Target, an HTH arsR-type domain-containing protein from Exiguobacterium: MDSRHTEEQADLLALQKFQHNFENSLKSSIIYLLRDGALTIGELEQRIDQSHGQILEQLQELIEDGLVIQQMSEKVHGLAYYLTAPAEDLVRQFKESIRWSKQHIRY

Starting nanobody (VHH), numbered sequentially rather than by an antibody scheme: QVQLVESGGGLVQAGDSLRLSCAASGRTSSLYYMGWFRQAPGKERERVASIDARGSSTDYADSVKGRFTISRDNAKRTLYLQMNTLKPEDTAVYYCAAGLLDDSAYWGQGTQVTVSS

Co-folded model of the target and the binder:
């Protein structure tokens, strides 16, 4: 291994940065569940079989990554969580990946 | 364990300006969301404006866009609402709200703003 392929290394770095947003299935699940609008942490808990603390930790990371925002909602009388525009782009990619997985990956 | 105290409300005439302040105290280290809500007599409480932790993202209700400006001073742990070109329809109790990263939420006691025509 005596040389580097500069363009290939840039592609690998870009792929690695993209995959950071999917580093565990809980982050992907939270992003996907928020696709149709805001949810409270309690609503996420009803739809994800994970503890309150685990969901909260991932929400904090998603907020730090700029993929989720927190807002006060009068509709639910508390805090709700929303996708940012970059995260809405990820949902489109998730929908394509789900379609591919259903077609190509066995049980 | 977060207290929010609003100030700056009062009686003003239509067309006047007013600046509300909200001081946060207590365990404020993970404050993320801050916002202003208002409730007029006989109406539901409504969101007026919100701002994130860095002050980089703001959001406004359509009824106040162009007239109101939200800002925050993180060093002073204070939220502001600059209200310009006030209208009688802006008459309400204005509430400060805060959300922390641990999913806890807090409300202030409210400050009355009355705009006479």
């Amino acid at each position: 291994m005596d040389s580097r392929h500069t363009e290939e290394q840039a592609d690998l770095l870009a792929l690695q940065k993209f995959q950071h947003n999917f580093e565990n299935s809980l982050k992907s699940s939270i992003i996907y569940l928020l696709r149709d609008g805001a949810l409270t942490i309690g609503e996420l808990e009803q739809r994800i079989d994970q503890s309150h603390g685990q969901i909260l930790e991932q929400l904090q990371e998603l907020i730090e990554d700029g993929l989720v925002i927190q807002q006060m909602s009068e509709k639910v009388h508390g805090l709700a969580y929303y996708l940012t525009a970059p995260a809405e782009d990820l949902v489109r990619q998730f929908k394509e990946s789900i379609r591919w997985s259903k077609q190509h990956i066995r049980y | 364990q977060v207290q929010l105290v609003e100030s700056g409300g009062g009686l003003v005439q239509a067309g006047d300006s007013l600046r509300l302040s909200c001081a946060a105290s207590g365990r404020t280290s993970s404050l993320y969301y801050m916002g202003w809500f208002r409730q007029a007599p006989g109406k539901e409480r409504e969101r007026v404006a919100s701002i994130d932790a860095r002050g980089s993202s703001t959001d406004y209700a359509d009824s106040v866009k162009g007239r109101f400006t939200i800002s925050r001073d993180n060093a002073k742990r204070t939220l502001y609402l600059q209200m310009n070109t006030l209208k009688p329809e802006d008459t309400a109790v204005y509430y400060c709200a805060a959300g922390l990263l641990d999913d806890s939420a807090y409300w202030g006691q409210g400050t009355q703003v009355t705009v006479s025509s």

The site on the target comprised helical residues (Ile41, Leu56, Gln60, Ile63, Glu64, Asp65), strand residues (Ile69, Gln70, Gln71, Met72, Gly78, Leu79, Tyr81) and the loop residues Gly66 and Glu74. The starting nanobody met it with CDR1, CDR3 and framework side chains. All structures and outcomes here were predicted by computation, and none came from an assay. Each step edited the working design, meaning the best nanobody up to that point.

## Step 1: position 50

Ser50 to Arg changed a CDR2 residue that only grazed the target's Gln71. The edit was predicted to be strongly deleterious and was dropped. No reliable binding pose emerged, possibly because a long, charged side chain could not fit where serine had sat.

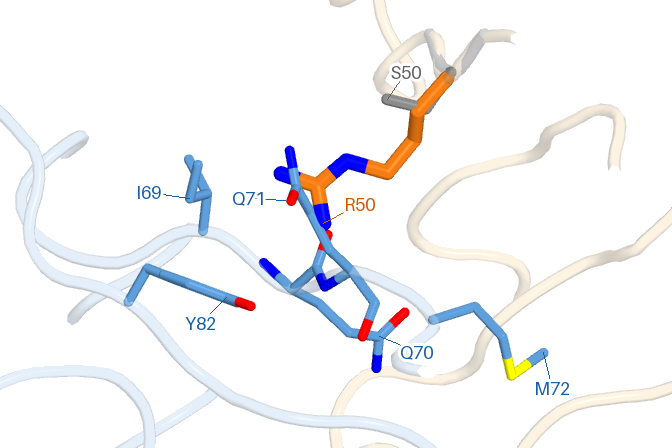
Ser50 to Arg laid onto the earlier pose near the target's Ile69, Gln70, Gln71 and Met72, with the old side chain gray, the new one orange and target residues blue. Only one of the repeated predictions is pictured each time, with dashes for its possible hydrogen bonds; the text follows the consensus of the predictions, so the two can differ.

## Step 2: position 33

Tyr33 to His altered a CDR1 residue that lay against the target's Gln70, Gln71 and Met72. The result was computed to be highly unfavorable, and tyrosine stayed. The variant could not be placed on the target with confidence. Histidine's smaller, more polar ring probably covered this stretch of strand less well.

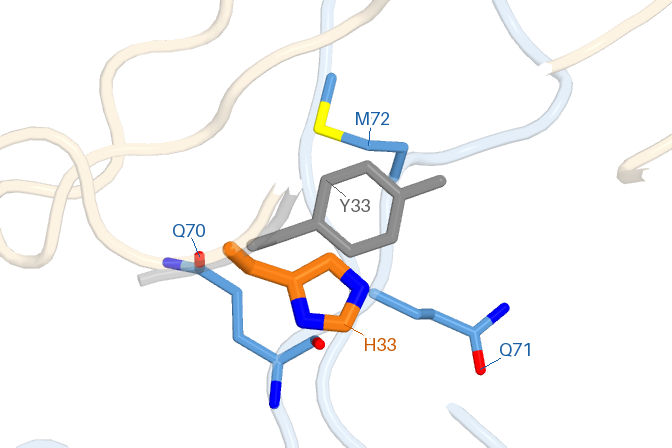
Tyr33 to His beside the target's Gln70, Gln71 and Met72.

## Step 3: position 103

Asp103 to Gln replaced a CDR3 residue that rested against the target's Ile41 and Tyr81 and hydrogen-bonded to the latter. This was predicted to be markedly deleterious and was not kept. The modelled pose was uncertain. Glutamine is longer and uncharged, so it may have been a poorer partner for the tyrosine hydroxyl.

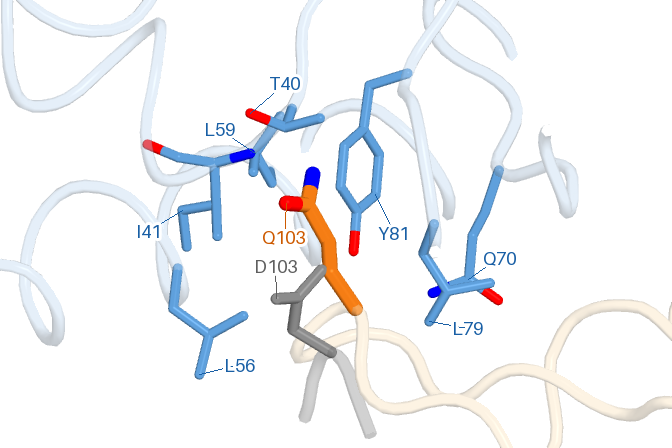
Asp103 to Gln laid onto the earlier pose, near the target's Ile41, Leu79 and Tyr81.

## Step 4: positions 100 and 105

Leu100 to Thr and Ala105 to Val were made together in CDR3. Leu100 had bonded through its backbone to the target's Gln70, while Ala105 touched the target's Met72 and Leu79. The pair was computed to be very unfavorable and was discarded.

Thr100 kept the backbone hydrogen bond, but Val105 touched only Met72, and the nanobody's Arg45 lost contact with the target's Glu74. Both new residues branch close to the backbone, which may have strained the loop, though their effects could not be separated.

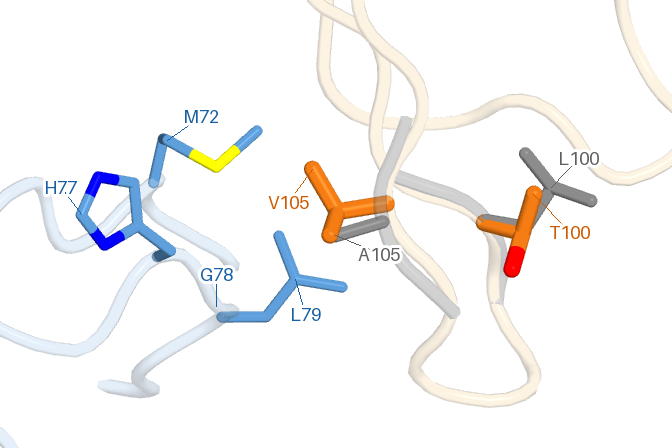
Ala105 to Val and Leu100 to Thr, with the target's Met72, His77, Gly78 and Leu79.

## Step 5: positions 33 and 104

Tyr33 to Thr was combined with Ser104 to Ala. The tyrosine had spanned the target's Gln70 to Met72, whereas Ser104 in CDR3 just brushed the target's Leu79. Predicted to be strongly deleterious, the combination was set aside. It gave no dependable pose. Loss of the aromatic ring was the likelier cause, although this step alone could not establish that.

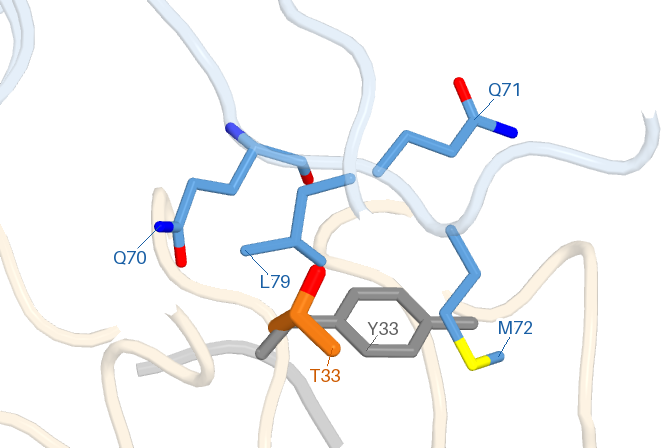
Tyr33 to Thr with the target's Gln70, Gln71, Met72 and Leu79.

## Step 6: positions 100 and 101

Leu100 to Ala and Leu101 to Ser shortened neighboring CDR3 side chains. Their backbones had hydrogen-bonded to the target's Gln70 and Gln60, respectively, and Leu101 also leaned on the target's Gln60 and Ile63. The pair was predicted to be beneficial, and both edits entered the working design.

Both backbone bonds survived, while the packing at position 101 was lost. The nanobody's Tyr32 gained contact with the target's Gln60 and a hydrogen bond to its Glu64. The target's Glu74 lost the nanobody's Arg45 but bonded to the backbone of its Arg47. Less bulk in CDR3 may have let CDR1 settle against the helix, but neither edit could be credited alone.

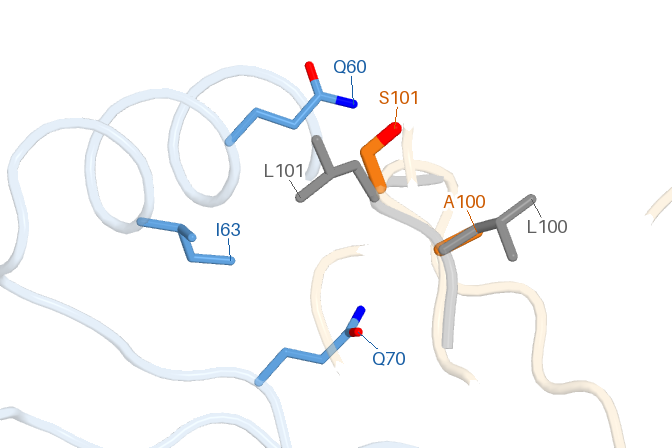
Leu101 to Ser and Leu100 to Ala near the target's Gln60, Ile63 and Gln70.

## Step 7: positions 101 and 103

Ser101 to Tyr accompanied Asp103 to Gln. Ser101 had made a backbone hydrogen bond to the target's Gln60, and Asp103 had engaged the target's Ile41 and Tyr81. The outcome was computed to be highly unfavorable, so neither edit was retained. No trustworthy pose was found. Gln103 had behaved this way by itself in step 3, leaving the effect of Tyr101 unclear.

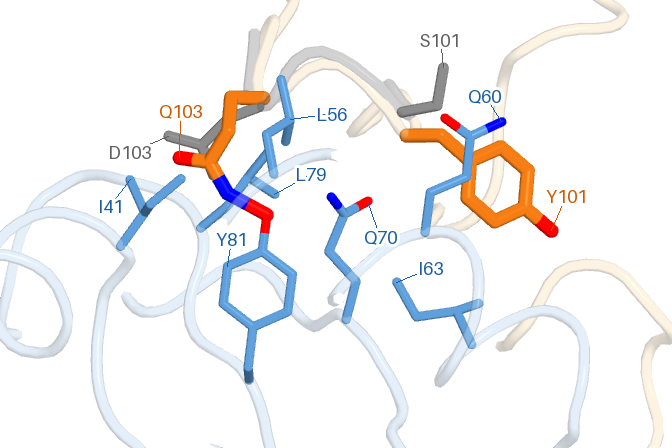
Asp103 to Gln and Ser101 to Tyr among the target's Ile41, Gln60, Ile63 and Tyr81.

## Step 8: positions 33 and 101

Tyr33 to Val removed the ring lying along the target's Gln70 to Met72, and Ser101 to Leu restored the original residue at the backbone bond to the target's Gln60. Together they were predicted to be severely deleterious and were rejected.

Val33 reached Gln70 and Met72 but not Gln71, and Leu101 kept the backbone bond. The contacts that the nanobody's Tyr32 and Arg47 had gained in step 6 disappeared. Thinner coverage of the strand and renewed bulk near the helix could both have contributed.

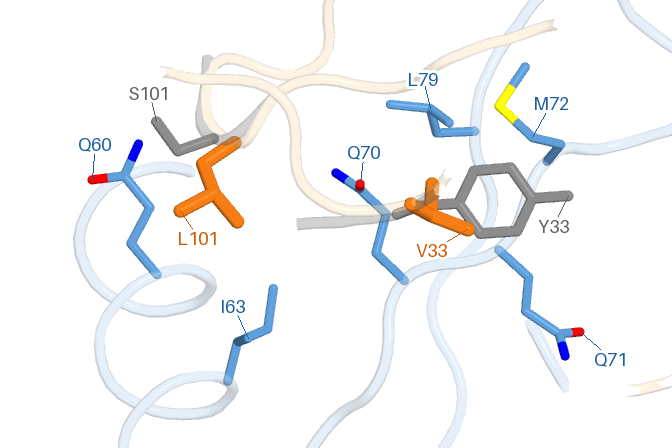
Tyr33 to Val and Ser101 to Leu with the target's Gln60, Ile63, Gln70, Gln71 and Met72.

## Step 9: position 33

Tyr33 to Thr was made alone, at the residue covering the target's Gln70, Gln71 and Met72. It was computed to be strongly unfavorable, and the working design was unchanged. The nanobody adopted a different pose, in which Thr33 hydrogen-bonded with Gln70 and touched the target's Leu79. These contacts apparently did not make up for the broad surface of the ring.

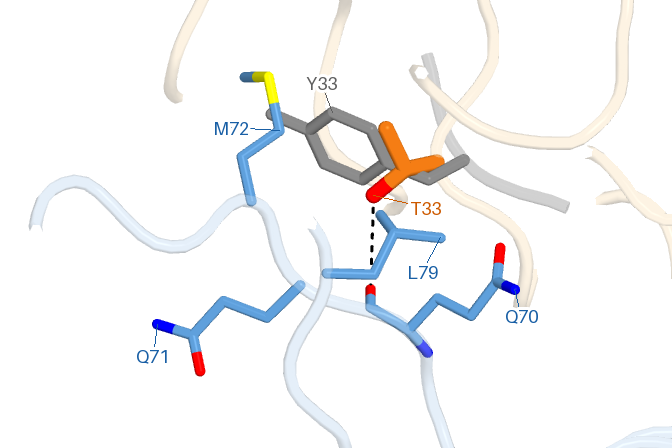
Tyr33 to Thr near the target's Gln70, Gln71, Met72 and Leu79.

## Step 10: position 33

Tyr33 to Gln put a flexible amide in place of the ring resting on the target's Gln70 to Met72. The prediction was that this would be markedly deleterious, and tyrosine remained. The variant had no well-defined pose. Taken with histidine, threonine and valine, this suggested that neither polarity nor a small hydrophobic group could stand in for a large aromatic ring.

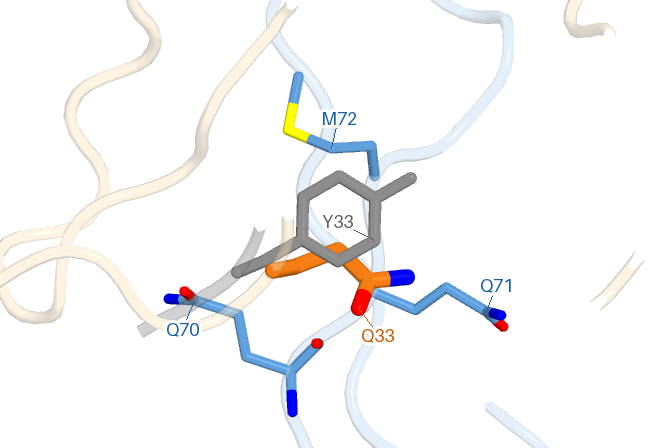
Tyr33 to Gln alongside the target's Gln70, Gln71 and Met72.

## Step 11: position 105

Ala105 to Leu enlarged the CDR3 side chain that touched the target's Met72 and Leu79. The edit was computed to be favorable and was carried forward.

Leu105 contacted the same residues. Elsewhere in the nanobody, Tyr33 gained a backbone hydrogen bond to the target's Gln70 and contact with Leu79, Ser101 came to rest on the target's Gln60, and Arg47 lost its bond to the target's Glu74. Leucine probably filled the hydrophobic patch better than alanine, with a reach that the valine of step 4 lacked.

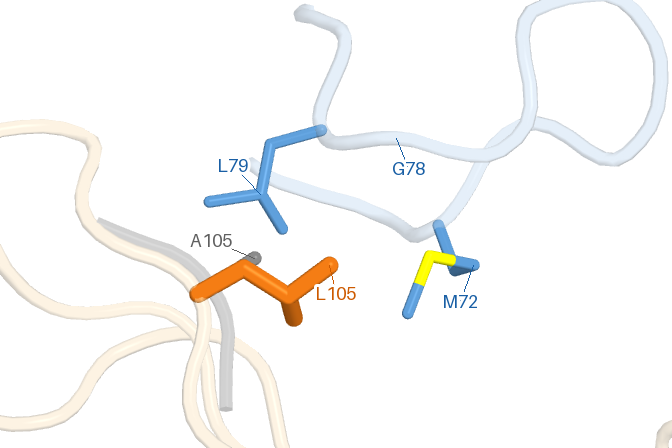
Ala105 to Leu with the target's Met72, Gly78 and Leu79.

## Step 12: position 101

Ser101 to Leu, made alone, replaced a residue that both touched the target's Gln60 and bonded to it through the backbone. The reversion was predicted to be strongly deleterious, so serine was retained.

Leu101 lay against the target's Leu56, Gln60 and Tyr81, and its backbone bond moved to Tyr81. The nanobody's Asp103 stopped packing against Tyr81 and bonded to the backbone of the target's Ile41. Its Trp107 left the target's Met72, and its Arg54 met the target's Gly66. The larger side chain seemed to displace CDR3, at a cost that the added contacts did not repay.

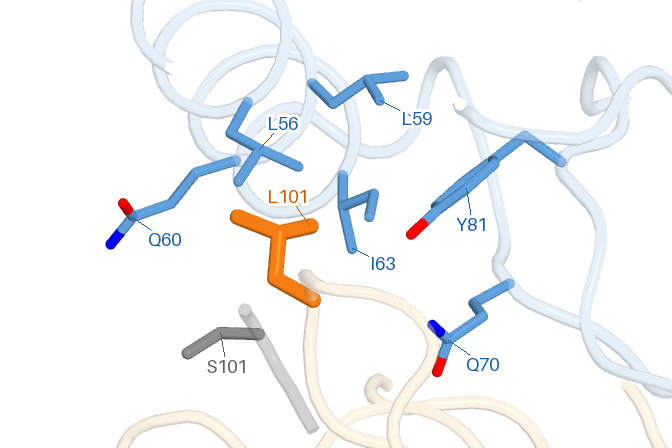
Ser101 to Leu among the target's Leu56, Gln60, Ile63 and Tyr81.

## Step 13: positions 52 and 57

Asp52 to Ile and Ser57 to Trp changed CDR2 residues that had only marginal contact with the target's Ile69. Computed to be very unfavorable, the pair was dropped. No convincing pose resulted. Although hydrophobic groups can suit an isoleucine, these may have crowded the interface edge or altered the shape of CDR2.

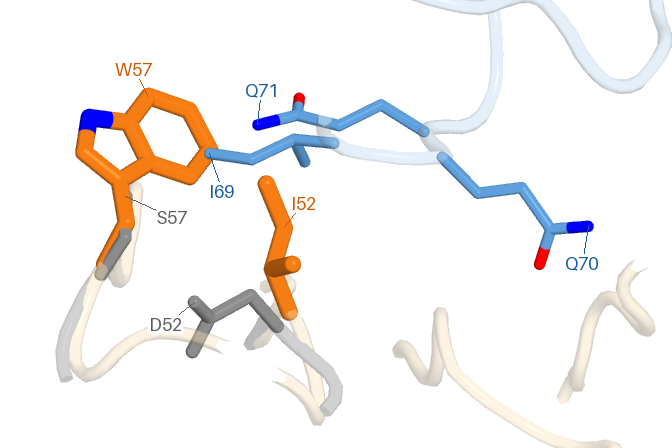
Asp52 to Ile and Ser57 to Trp laid onto the earlier pose, near the target's Ile69, Gln70 and Gln71.

## Step 14: position 105

Leu105 to Pro replaced the side chain nestled against the target's Met72 and Leu79. This edit was predicted to be severely deleterious and was not adopted. The complex could not be modelled reliably. Proline has a shorter reach, lacks a backbone NH and restricts the chain, any of which could have disturbed CDR3.

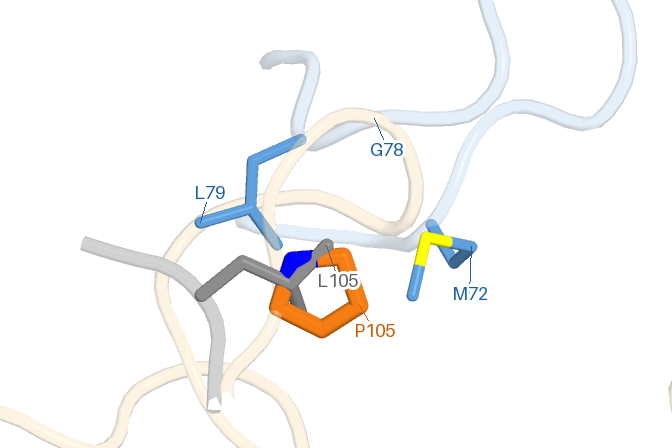
Leu105 to Pro laid onto the earlier pose, with the target's Met72, Gly78 and Leu79.

## Step 15: positions 57 and 100

Ser57 to Thr was paired with Ala100 to Asp. Ser57 had skimmed the target's Ile69, and Ala100 had a backbone hydrogen bond to the target's Gln70. The pair was predicted to be about neutral, and the working design stayed as it was.

Thr57 and the nanobody's Asp52 now packed against Ile69, with no evident gain. Asp100 preserved the backbone bond, as leucine, threonine and alanine had, suggesting that this position engaged the target mainly through its main chain.

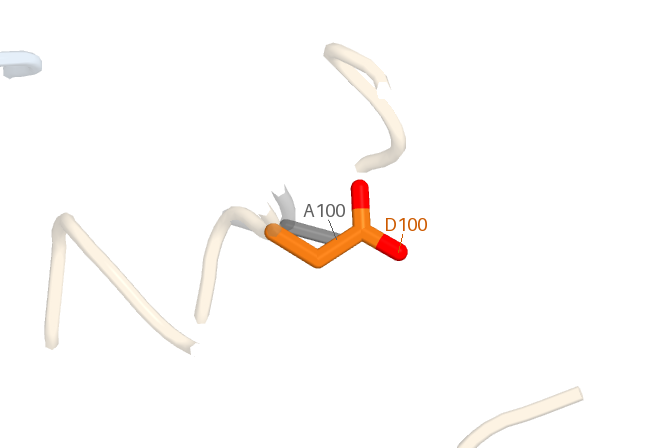
Ala100 to Asp, with no target residue close enough to be drawn.

## Step 16: positions 101 and 105

Ser101 to Ala and Leu105 to Phe were made together. Ser101 had touched and hydrogen-bonded to the target's Gln60, and Leu105 had packed against the target's Met72 and Leu79. The combination was computed to be highly unfavorable and was discarded.

Ala101 still touched Gln60 but lost the backbone bond, while Phe105 kept both of leucine's partners. The missing bond or a poor fit of the rigid ring might have been responsible; the step did not distinguish them.

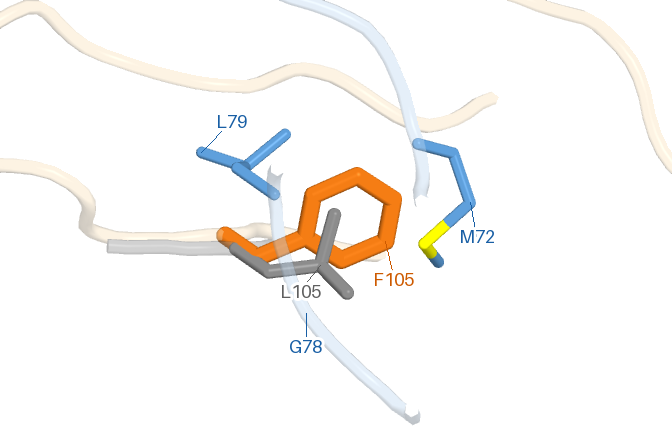
Leu105 to Phe with the target's Met72, Gly78 and Leu79.

## The resulting design

The best design overall was that of step 11, carrying Leu100 to Ala, Leu101 to Ser and Ala105 to Leu. Together these edits were predicted to be strongly beneficial relative to the start, and the interface was modelled with confidence.

Final nanobody: QVQLVESGGGLVQAGDSLRLSCAASGRTSSLYYMGWFRQAPGKERERVASIDARGSSTDYADSVKGRFTISRDNAKRTLYLQMNTLKPEDTAVYYCAAGASDDSLYWGQGTQVTVSS

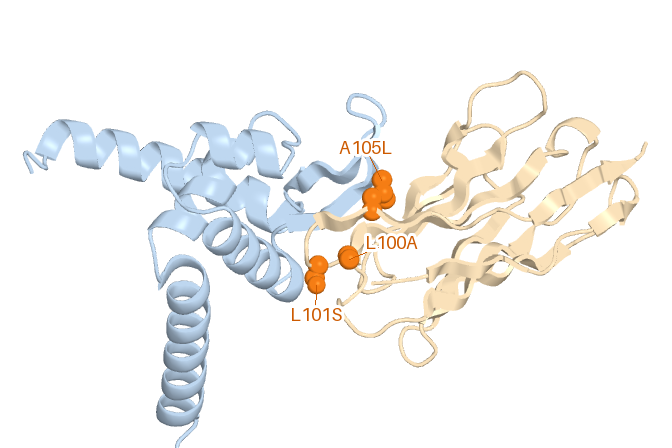
The whole final complex, with the target pale blue, the nanobody pale orange and the side chains that differ from the start as orange spheres.

## What the predictions favored

On the target's strands, the predictions favored a large aromatic residue at nanobody position 33, where tyrosine covered Gln70, Gln71, Met72 and Leu79. They also favored a medium-sized aliphatic residue at position 105, where leucine joined the framework residues Phe37 and Trp107 around the target's Met72. Position 100 supplied a backbone bond to the target's Gln70 and appeared to need no large side chain.

Toward the target's helices, they favored a small polar serine at position 101, with its backbone bonded to Gln60, and a short acidic aspartate at position 103, against Ile41 and bonded to Tyr81. The nanobody's Tyr32 and Arg54, never edited, hydrogen-bonded to the side chain and backbone of the target's Glu64, respectively.

The predictions argued against smaller replacements for Tyr33, leucine at 101, glutamine at 103, proline at 105 and arginine at 50. Valine or phenylalanine at 105, tyrosine or alanine at 101, and bulky hydrophobic residues at 52 and 57 also fared poorly, but only in paired edits, so the case against each was weaker.